Q: A phenylalanine on a helix sits in the binding site of this target, a response regulator receiver domain-containing protein from Flavobacteriaceae. The binder is a nanobody.

Target sequence: MSDKRKIKILFIDDDKATNFLNKHLAKGYGDIESIYLKHSGFEAMEFLENCCNNCENIPNLIFLDINMPAMNGWEFLEEFYNLDEKVVNQIKVIILSSSDDPGDIKRFESNDRLLDFIRKPLNAQTLGSVIQKI

Starting nanobody: EVQLVESGGGLVQPGRSLTLSCAASGFTVRLYLMGWYRQAPGKQRELVAAIYRDFIYYADSVKGRFTISRDNAKNSIYLQMNSLRPEDTALYYCAAMSSSSEEYHYWGQGTQVTVSS

Folding the sequences together gives this model.
């Protein structure tokens, strides 16, 4: 109990209903301190840049949807890895995908900095498993 | 005009089953996050179950006992409630949220479920 980790989760998905349900799933876990929802790669980058500048509210865990308009999840990752290394190294990133697109799976497998690749929708069992790894 | 009309509530004994229905008009349930909420006296309204595309959510207190389903042809959702307990006594509401909003836009009037000996 005294070494209980406090997890700060950022969900990035342009589908607001999906983010809403993900938040409700995550609320079921006492280990989670904060849940942030962002609805685009741009919105998420702005949030993370502010976290870097203030050294506050840095998430431990990002769930990143690949298929987003304007800035997809892969494009977001390129910008994300350009942030301050001290911040980036604190954050585990999980890819969420609506399909098993072989190209996306291959890109995931070639990136050793990503924690996992999970098929949408997220569920309680999968979320619980991820939380245990953090 | 958007409407959500709940039905199927009633008084039942513990261990029995009920099915709640929510008929929607003015929008397509297939395209919305549809949820069942309940509110017991003196408690906050809580999300019990929701369905959005292939995403299905259940509160821990009802997992394994309650099942949400959707019938797109009837533009309706259902809540099958099995093994009912006195703790399930509440006013049950149907609610809808679009993919473009962070808030529930539409609420039904509610249907009462009372579980007592």
């Amino acid at each position: 109990m005294s070494d209980k980790r406090k997890i700060k989760i950022l969900f990035i998905d342009d589908d607001k209903a999906t983010n809403f349900l993900n938040k409700h799933l995550a609320k079921g876990y006492g280990d989670i301190e904060s849940i942030y929802l962002k609805h685009s790669g741009f919105e998420a980058m702005e949030f993370l840049e502010n976290c870097c500048n203030n050294c506050e509210n840095i998430p431990n865990l990002i769930f990143l949807d690949i298929n987003m308009p304007a800035m997809n999840g892969w494009e977001f990752l390129e910008e994300f890895y350009n942030l301050d290394e001290k911040v980036v190294n604190q954050i585990k990133v999980i890819i969420l995908s609506s399909s098993d697109d072989p190209g996306d799976i291959k890109r995931f497998e070639s990136n050793d900095r990503l924690l996992d690749f999970i098929r949408k929708p997220l569920n309680a069992q999968t979320l619980g498993s991820v939380i245990q790894k953090i | 005009e958007v409407q959500l009309v709940e039905s199927g509530g009633g008084l039942v004994q513990p261990g029995r089953s009920l099915t709640l229905s929510c008929a929607a008009s003015g929008f397509t349930v297939r395209l919305y996050l549809m949820g069942w909420y309940r509110q017991a006296p003196g408690k906050q309204r809580e999300l019990v179950a929701a369905i959005y595309r292939d995403f299905i959510y259940y509160a821990d207190s009802v997992k394994g006992r309650f099942t949400i389903s959707r019938d797109n042809a009837k533009n309706s959702i259902y809540l099958q409630m099995n093994s009912l307990r006195p703790e399930d006594t509440a006013l049950y509401y149907c609610a809808a949220m679009s993919s473009s909003s962070e808030e529930y836009h539409y609420w039904g009037q509610g249907t009462q479920v009372t579980v007592s000996s």

How do they meet?

A: Every structure and outcome here is a computed prediction, with nothing measured in a laboratory. Numbering runs sequentially along each chain. The nanobody covers the target helix bearing Ala17, Phe20, Leu21 and His24, and reaches target loops at Asp15, His39 and Pro121.

Q: Binder Phe55, in CDR2, touches target Leu21, Asn22 and Pro121. Would Phe55Tyr strengthen the grip?

A: No, it is predicted to weaken it. Tyrosine keeps Leu21 and Pro121 but loses Asn22, while binder Tyr52 picks up Leu21. The added hydroxyl may fit poorly in this largely nonpolar spot.

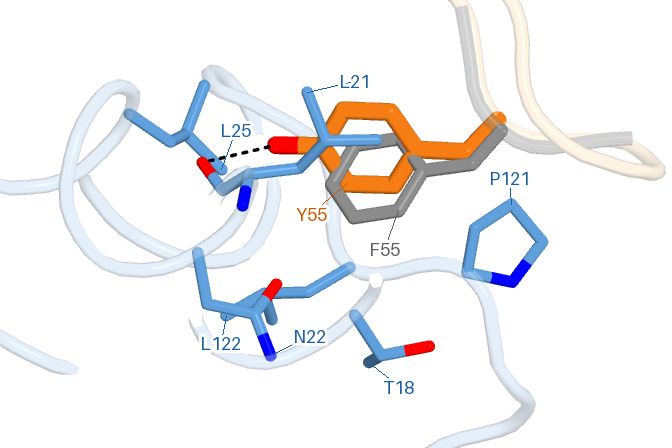
Phe55Tyr near target Leu21, Asn22 and Pro121, with the old side chain gray, the new one orange and target residues blue. Only one of the repeated predictions is pictured each time, with dashes for its possible hydrogen bonds; the discussion ignores those that don't recur across predictions.

Q: Is Phe55Val, at the same spot, a gain-of-affinity substitution?

A: No, predicted affinity is about unchanged, so phenylalanine stays. Valine still touches Leu21 and Pro121, suggesting that a smaller hydrophobic group suffices. Binder Leu47 gains target Phe20, while binder Asp54 loses Pro121.

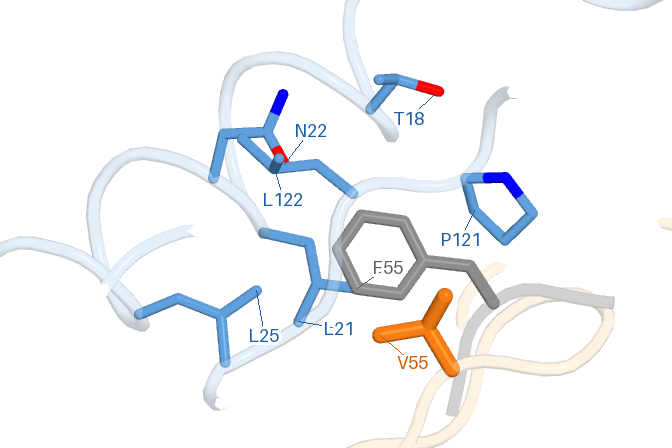
Phe55Val beside target Leu21, Asn22 and Pro121.

Q: In the current lead, CDR2's Asp54 rests against target Pro121. Is complex formation favoured or disfavoured by Asp54Thr?

A: Strongly disfavoured in the prediction, with no reliable arrangement of the pair. The lost negative charge may have complemented nearby target Lys120.

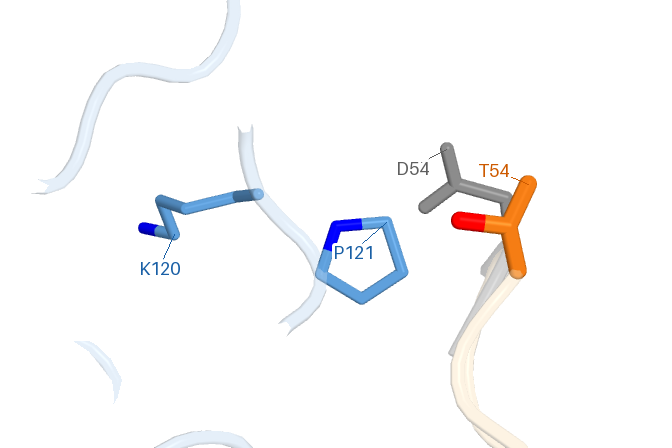
Asp54Thr with target Lys120 and Pro121.

Q: CDR2's Tyr57 lies against target His24 and Leu25. Should Tyr57Ser be considered a downgrade?

A: Yes, a large predicted downgrade, leaving the nanobody's placement uncertain. Serine is probably too short to cover that stretch of helix.

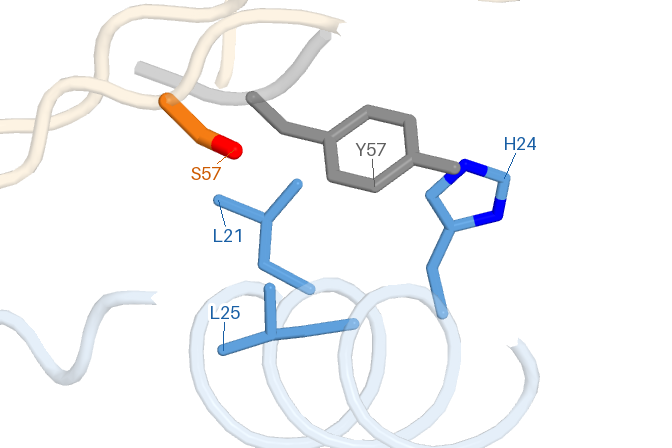
Tyr57Ser alongside target Leu21, His24 and Leu25.

Q: CDR2's Tyr52 touches target Ala17 and hydrogen-bonds to Asp15. Does Tyr52Phe show enhanced affinity over the current lead?

A: No, computed affinity is sharply diminished, and no dependable complex emerges. Only the hydroxyl is removed, which suggests that its bond to Asp15 matters.

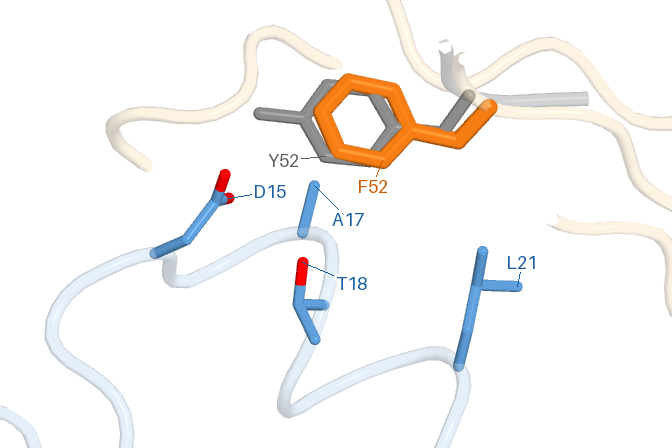
Tyr52Phe near target Asp15 and Ala17.

Q: CDR3's Glu102 touches target Lys16 and hydrogen-bonds to His39. Would Glu102His tighten binding?

A: No, the predicted grip is far weaker, and the geometry is unsettled. Histidine gives up a negative charge that probably suits Lys16.

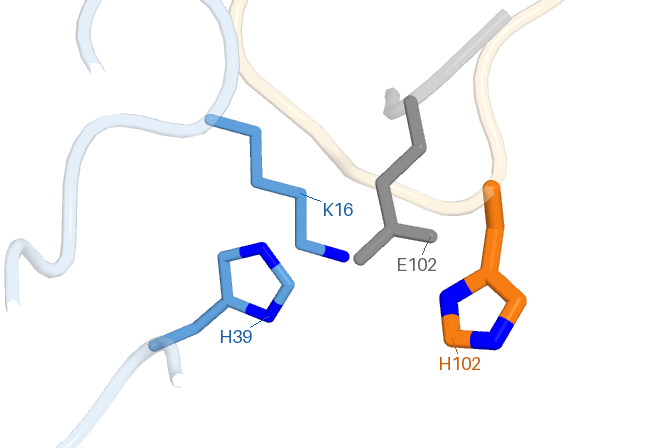
Glu102His, overlaid on the earlier design's pose, with target Lys16 and His39.

Q: The backbone of CDR3's Ser99 hydrogen-bonds to that of target Lys16. Does Ser99Trp gain affinity?

A: No, it greatly reduces predicted affinity, and no contacts can be trusted. The bulky indole may crowd the helix or reshape the binder's loop.

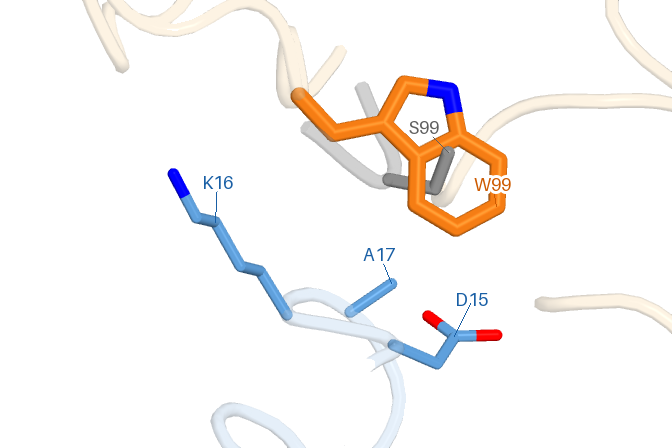
Ser99Trp beside target Asp15, Lys16 and Ala17.

Q: CDR3's Met97 presses against target Phe20. Does Met97Val favour or disfavour the complex?

A: It heavily disfavours the modelled complex, which has no clear orientation. Shorter, branched valine may fail to reach the ring.

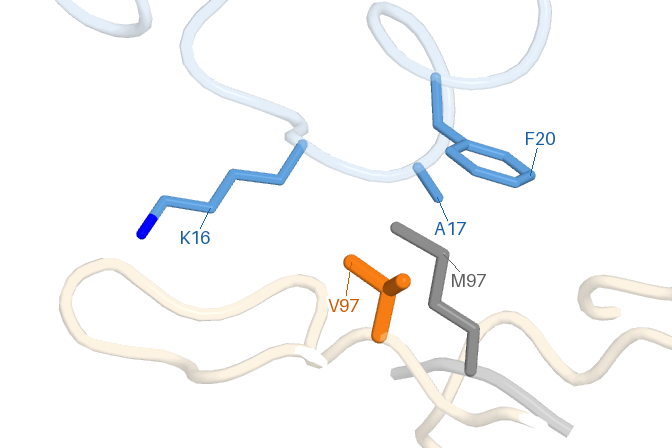
Met97Val with target Lys16, Ala17 and Phe20.

Q: Is Met97Ile, facing the same Phe20, a downgrade?

A: Yes, a steep one by prediction, again without a credible placement. Isoleucine is about as bulky as methionine, so the position seems to need a long, flexible chain.

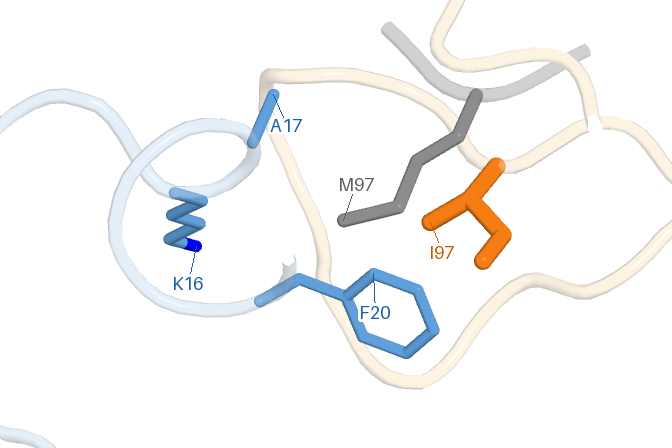
Met97Ile near target Lys16, Ala17 and Phe20.

Q: CDR3's Tyr104 also meets target Phe20. Does Tyr104Phe enhance affinity?

A: Yes, predicted affinity is enhanced, and this becomes the current lead. The ring still meets Phe20, and binder Glu102 gains a salt bridge to target Lys16. Shedding the hydroxyl may suit this nonpolar contact.

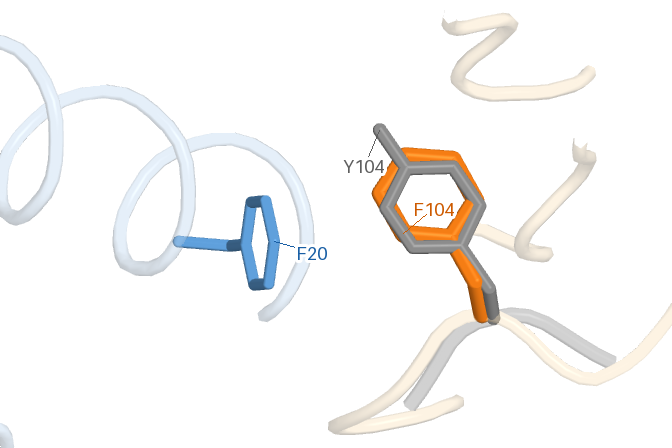
Tyr104Phe beside target Phe20.

Q: Would Tyr52Leu, replacing the binder ring that contacts target Asp15 and Ala17, strengthen the grip?

A: No, the modelled grip weakens. Leucine touches Ala17 and Leu21 but loses Asp15. As with phenylalanine, the missing hydrogen bond is the likely cost.

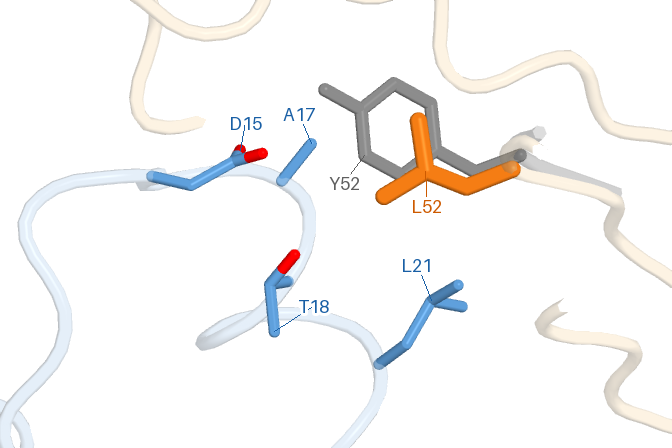
Tyr52Leu with target Asp15, Ala17 and Leu21.

Q: CDR1's Leu33 sits against target Ala17, Phe20 and Leu21. Is Leu33Ile a gain-of-affinity substitution?

A: No, expected affinity falls steeply, and the binding arrangement becomes doubtful. Branching next to the backbone may fit badly here.

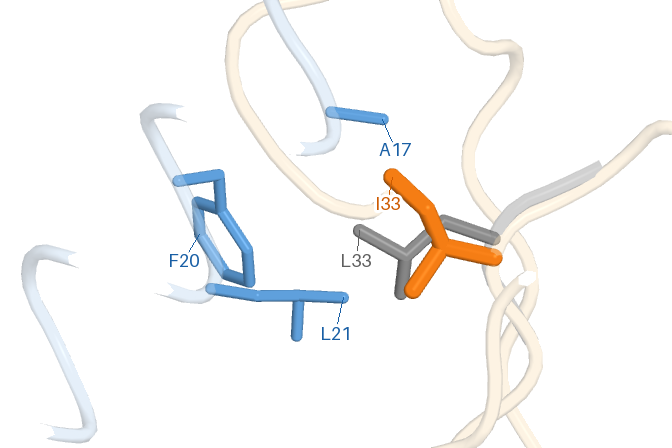
Leu33Ile among target Ala17, Phe20 and Leu21.

Q: CDR1's Arg30 has no lasting contact with the target. Is complex formation favoured or disfavoured by Arg30Ser?

A: Favoured in the prediction, so it joins Tyr104Phe in the current lead. Serine makes no consistent contact either, so the contacts do not explain this round.

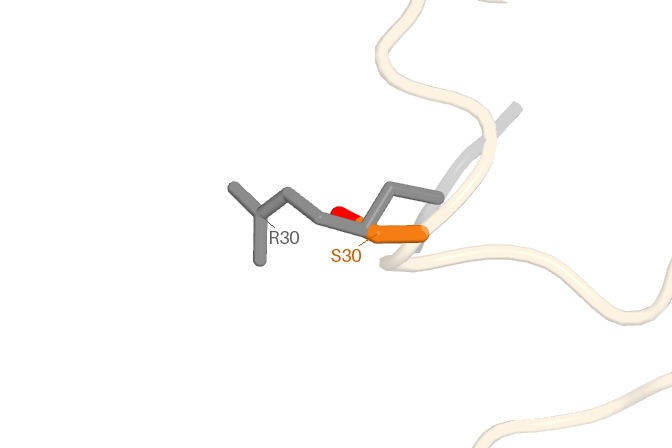
Arg30Ser, with no target residue close enough to draw.

Q: Should Leu33Asn, at the binder position facing target Ala17, Phe20 and Leu21, count as a downgrade?

A: No, it is predicted to be essentially a lateral move, and leucine stays. Asparagine keeps only Leu21. It branches at the same point as leucine, so shape may matter more here than hydrophobicity.

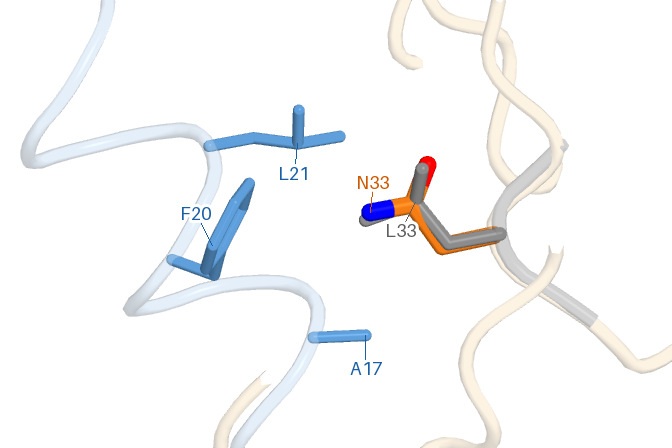
Leu33Asn near target Ala17, Phe20 and Leu21.

Q: CDR3's His105 has no regular partner on the target. Does His105Asp show enhanced affinity?

A: Yes, computed affinity is enhanced, and the current lead takes it on. Aspartate also lacks a stable partner, and binder Ser99 loses its backbone bond to target Lys16. The contacts leave the gain unexplained.

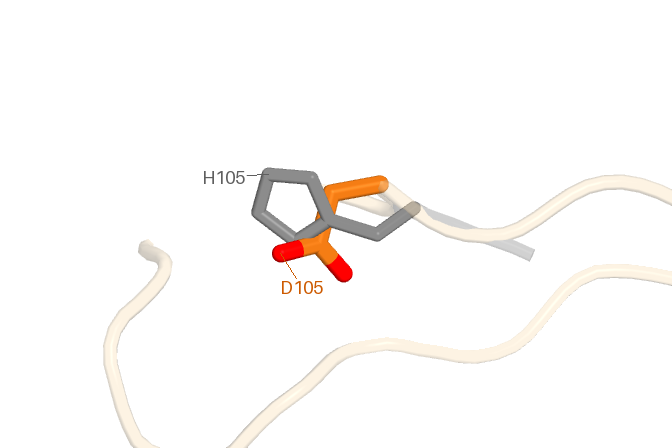
His105Asp, with no target residue within drawing distance.

Q: Would Phe55Arg, at the binder position touching target Leu21, Asn22 and Pro121, strengthen binding?

A: No, predicted binding weakens. Arginine keeps Leu21 and Pro121 and hydrogen-bonds to Asn22 and the backbone of target Leu122, while binder Tyr52 gains Leu21. However, binder Asp54 loses Pro121 and binder Tyr57 loses target Leu25. Placing a charge here and disturbing neighbours may cost more than the new bonds return.

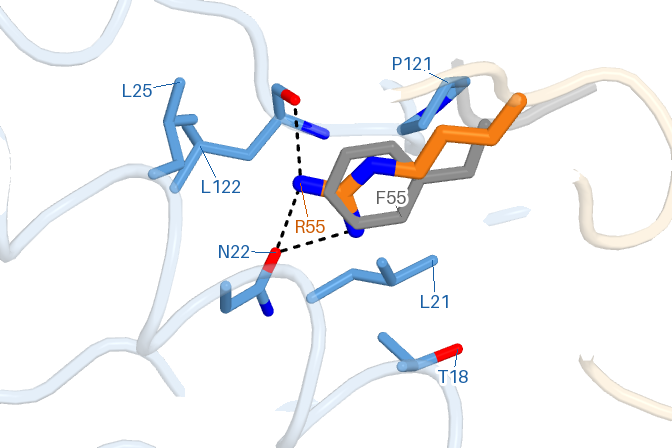
Phe55Arg with target Leu21, Asn22, Pro121 and Leu122.

Q: Does Asp54Ile, replacing the binder's aspartate against target Pro121, favour or disfavour the complex?

A: It is predicted to disfavour it. Isoleucine still touches Pro121, but binder Phe55 loses target Asn22 and binder Tyr57 loses target Leu25. Like threonine, it removes a charge and branches beside the backbone, and either could be responsible.

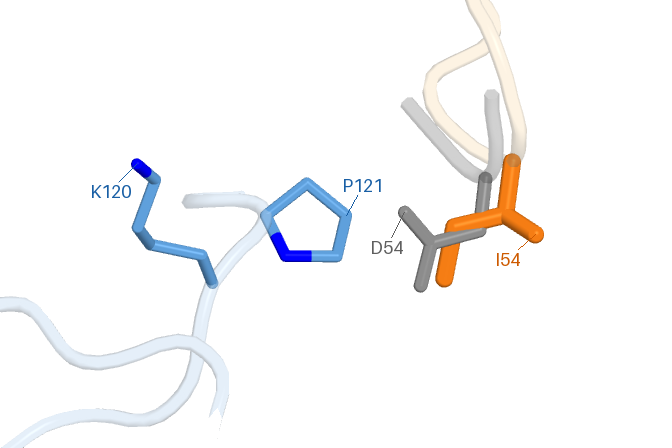
Asp54Ile beside target Lys120 and Pro121.

Q: Which design ranks highest overall?

A: The one carrying Arg30Ser, Tyr104Phe and His105Asp. It is predicted to bind far better than the start, with a confidently modelled interface.

Its sequence: EVQLVESGGGLVQPGRSLTLSCAASGFTVSLYLMGWYRQAPGKQRELVAAIYRDFIYYADSVKGRFTISRDNAKNSIYLQMNSLRPEDTALYYCAAMSSSSEEFDYWGQGTQVTVSS

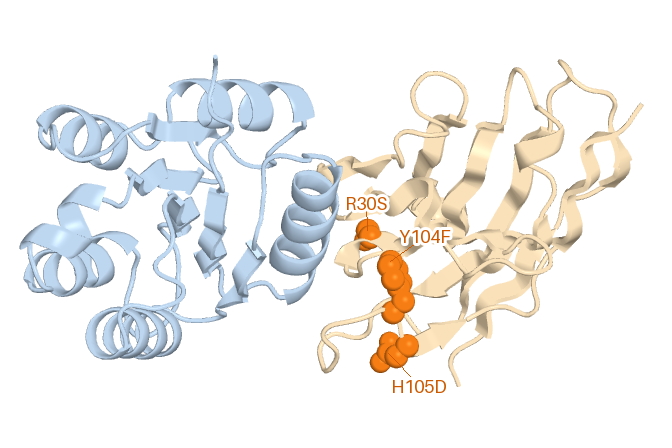
The final complex, with the target pale blue, the binder pale orange and the Arg30Ser, Tyr104Phe and His105Asp side chains as orange spheres.

Q: What does this target want from a binder?

A: The predictions favour well-shaped, largely nonpolar cover for its helix. Target Phe20 is best served by flexible Met97 and hydroxyl-free Phe104, and target His24 and Leu25 by the large Tyr57. Around target Leu21, binder Leu33 and Phe55 work well, with asparagine and valine tolerated respectively.

At the edges, they favour polar partners: binder Tyr52 with its hydroxyl for target Asp15, which also pairs with the untested Arg53, and the acidic Asp54 and Glu102 near target Lys120 and Lys16. Away from direct contact, they prefer binder Ser30 and Asp105, possibly because both make the nanobody more negative.

They argue against branching beside the backbone at binder positions 33, 54 and 97, tryptophan's bulk at 99, and long, polar-tipped side chains at 55, even when these add hydrogen bonds.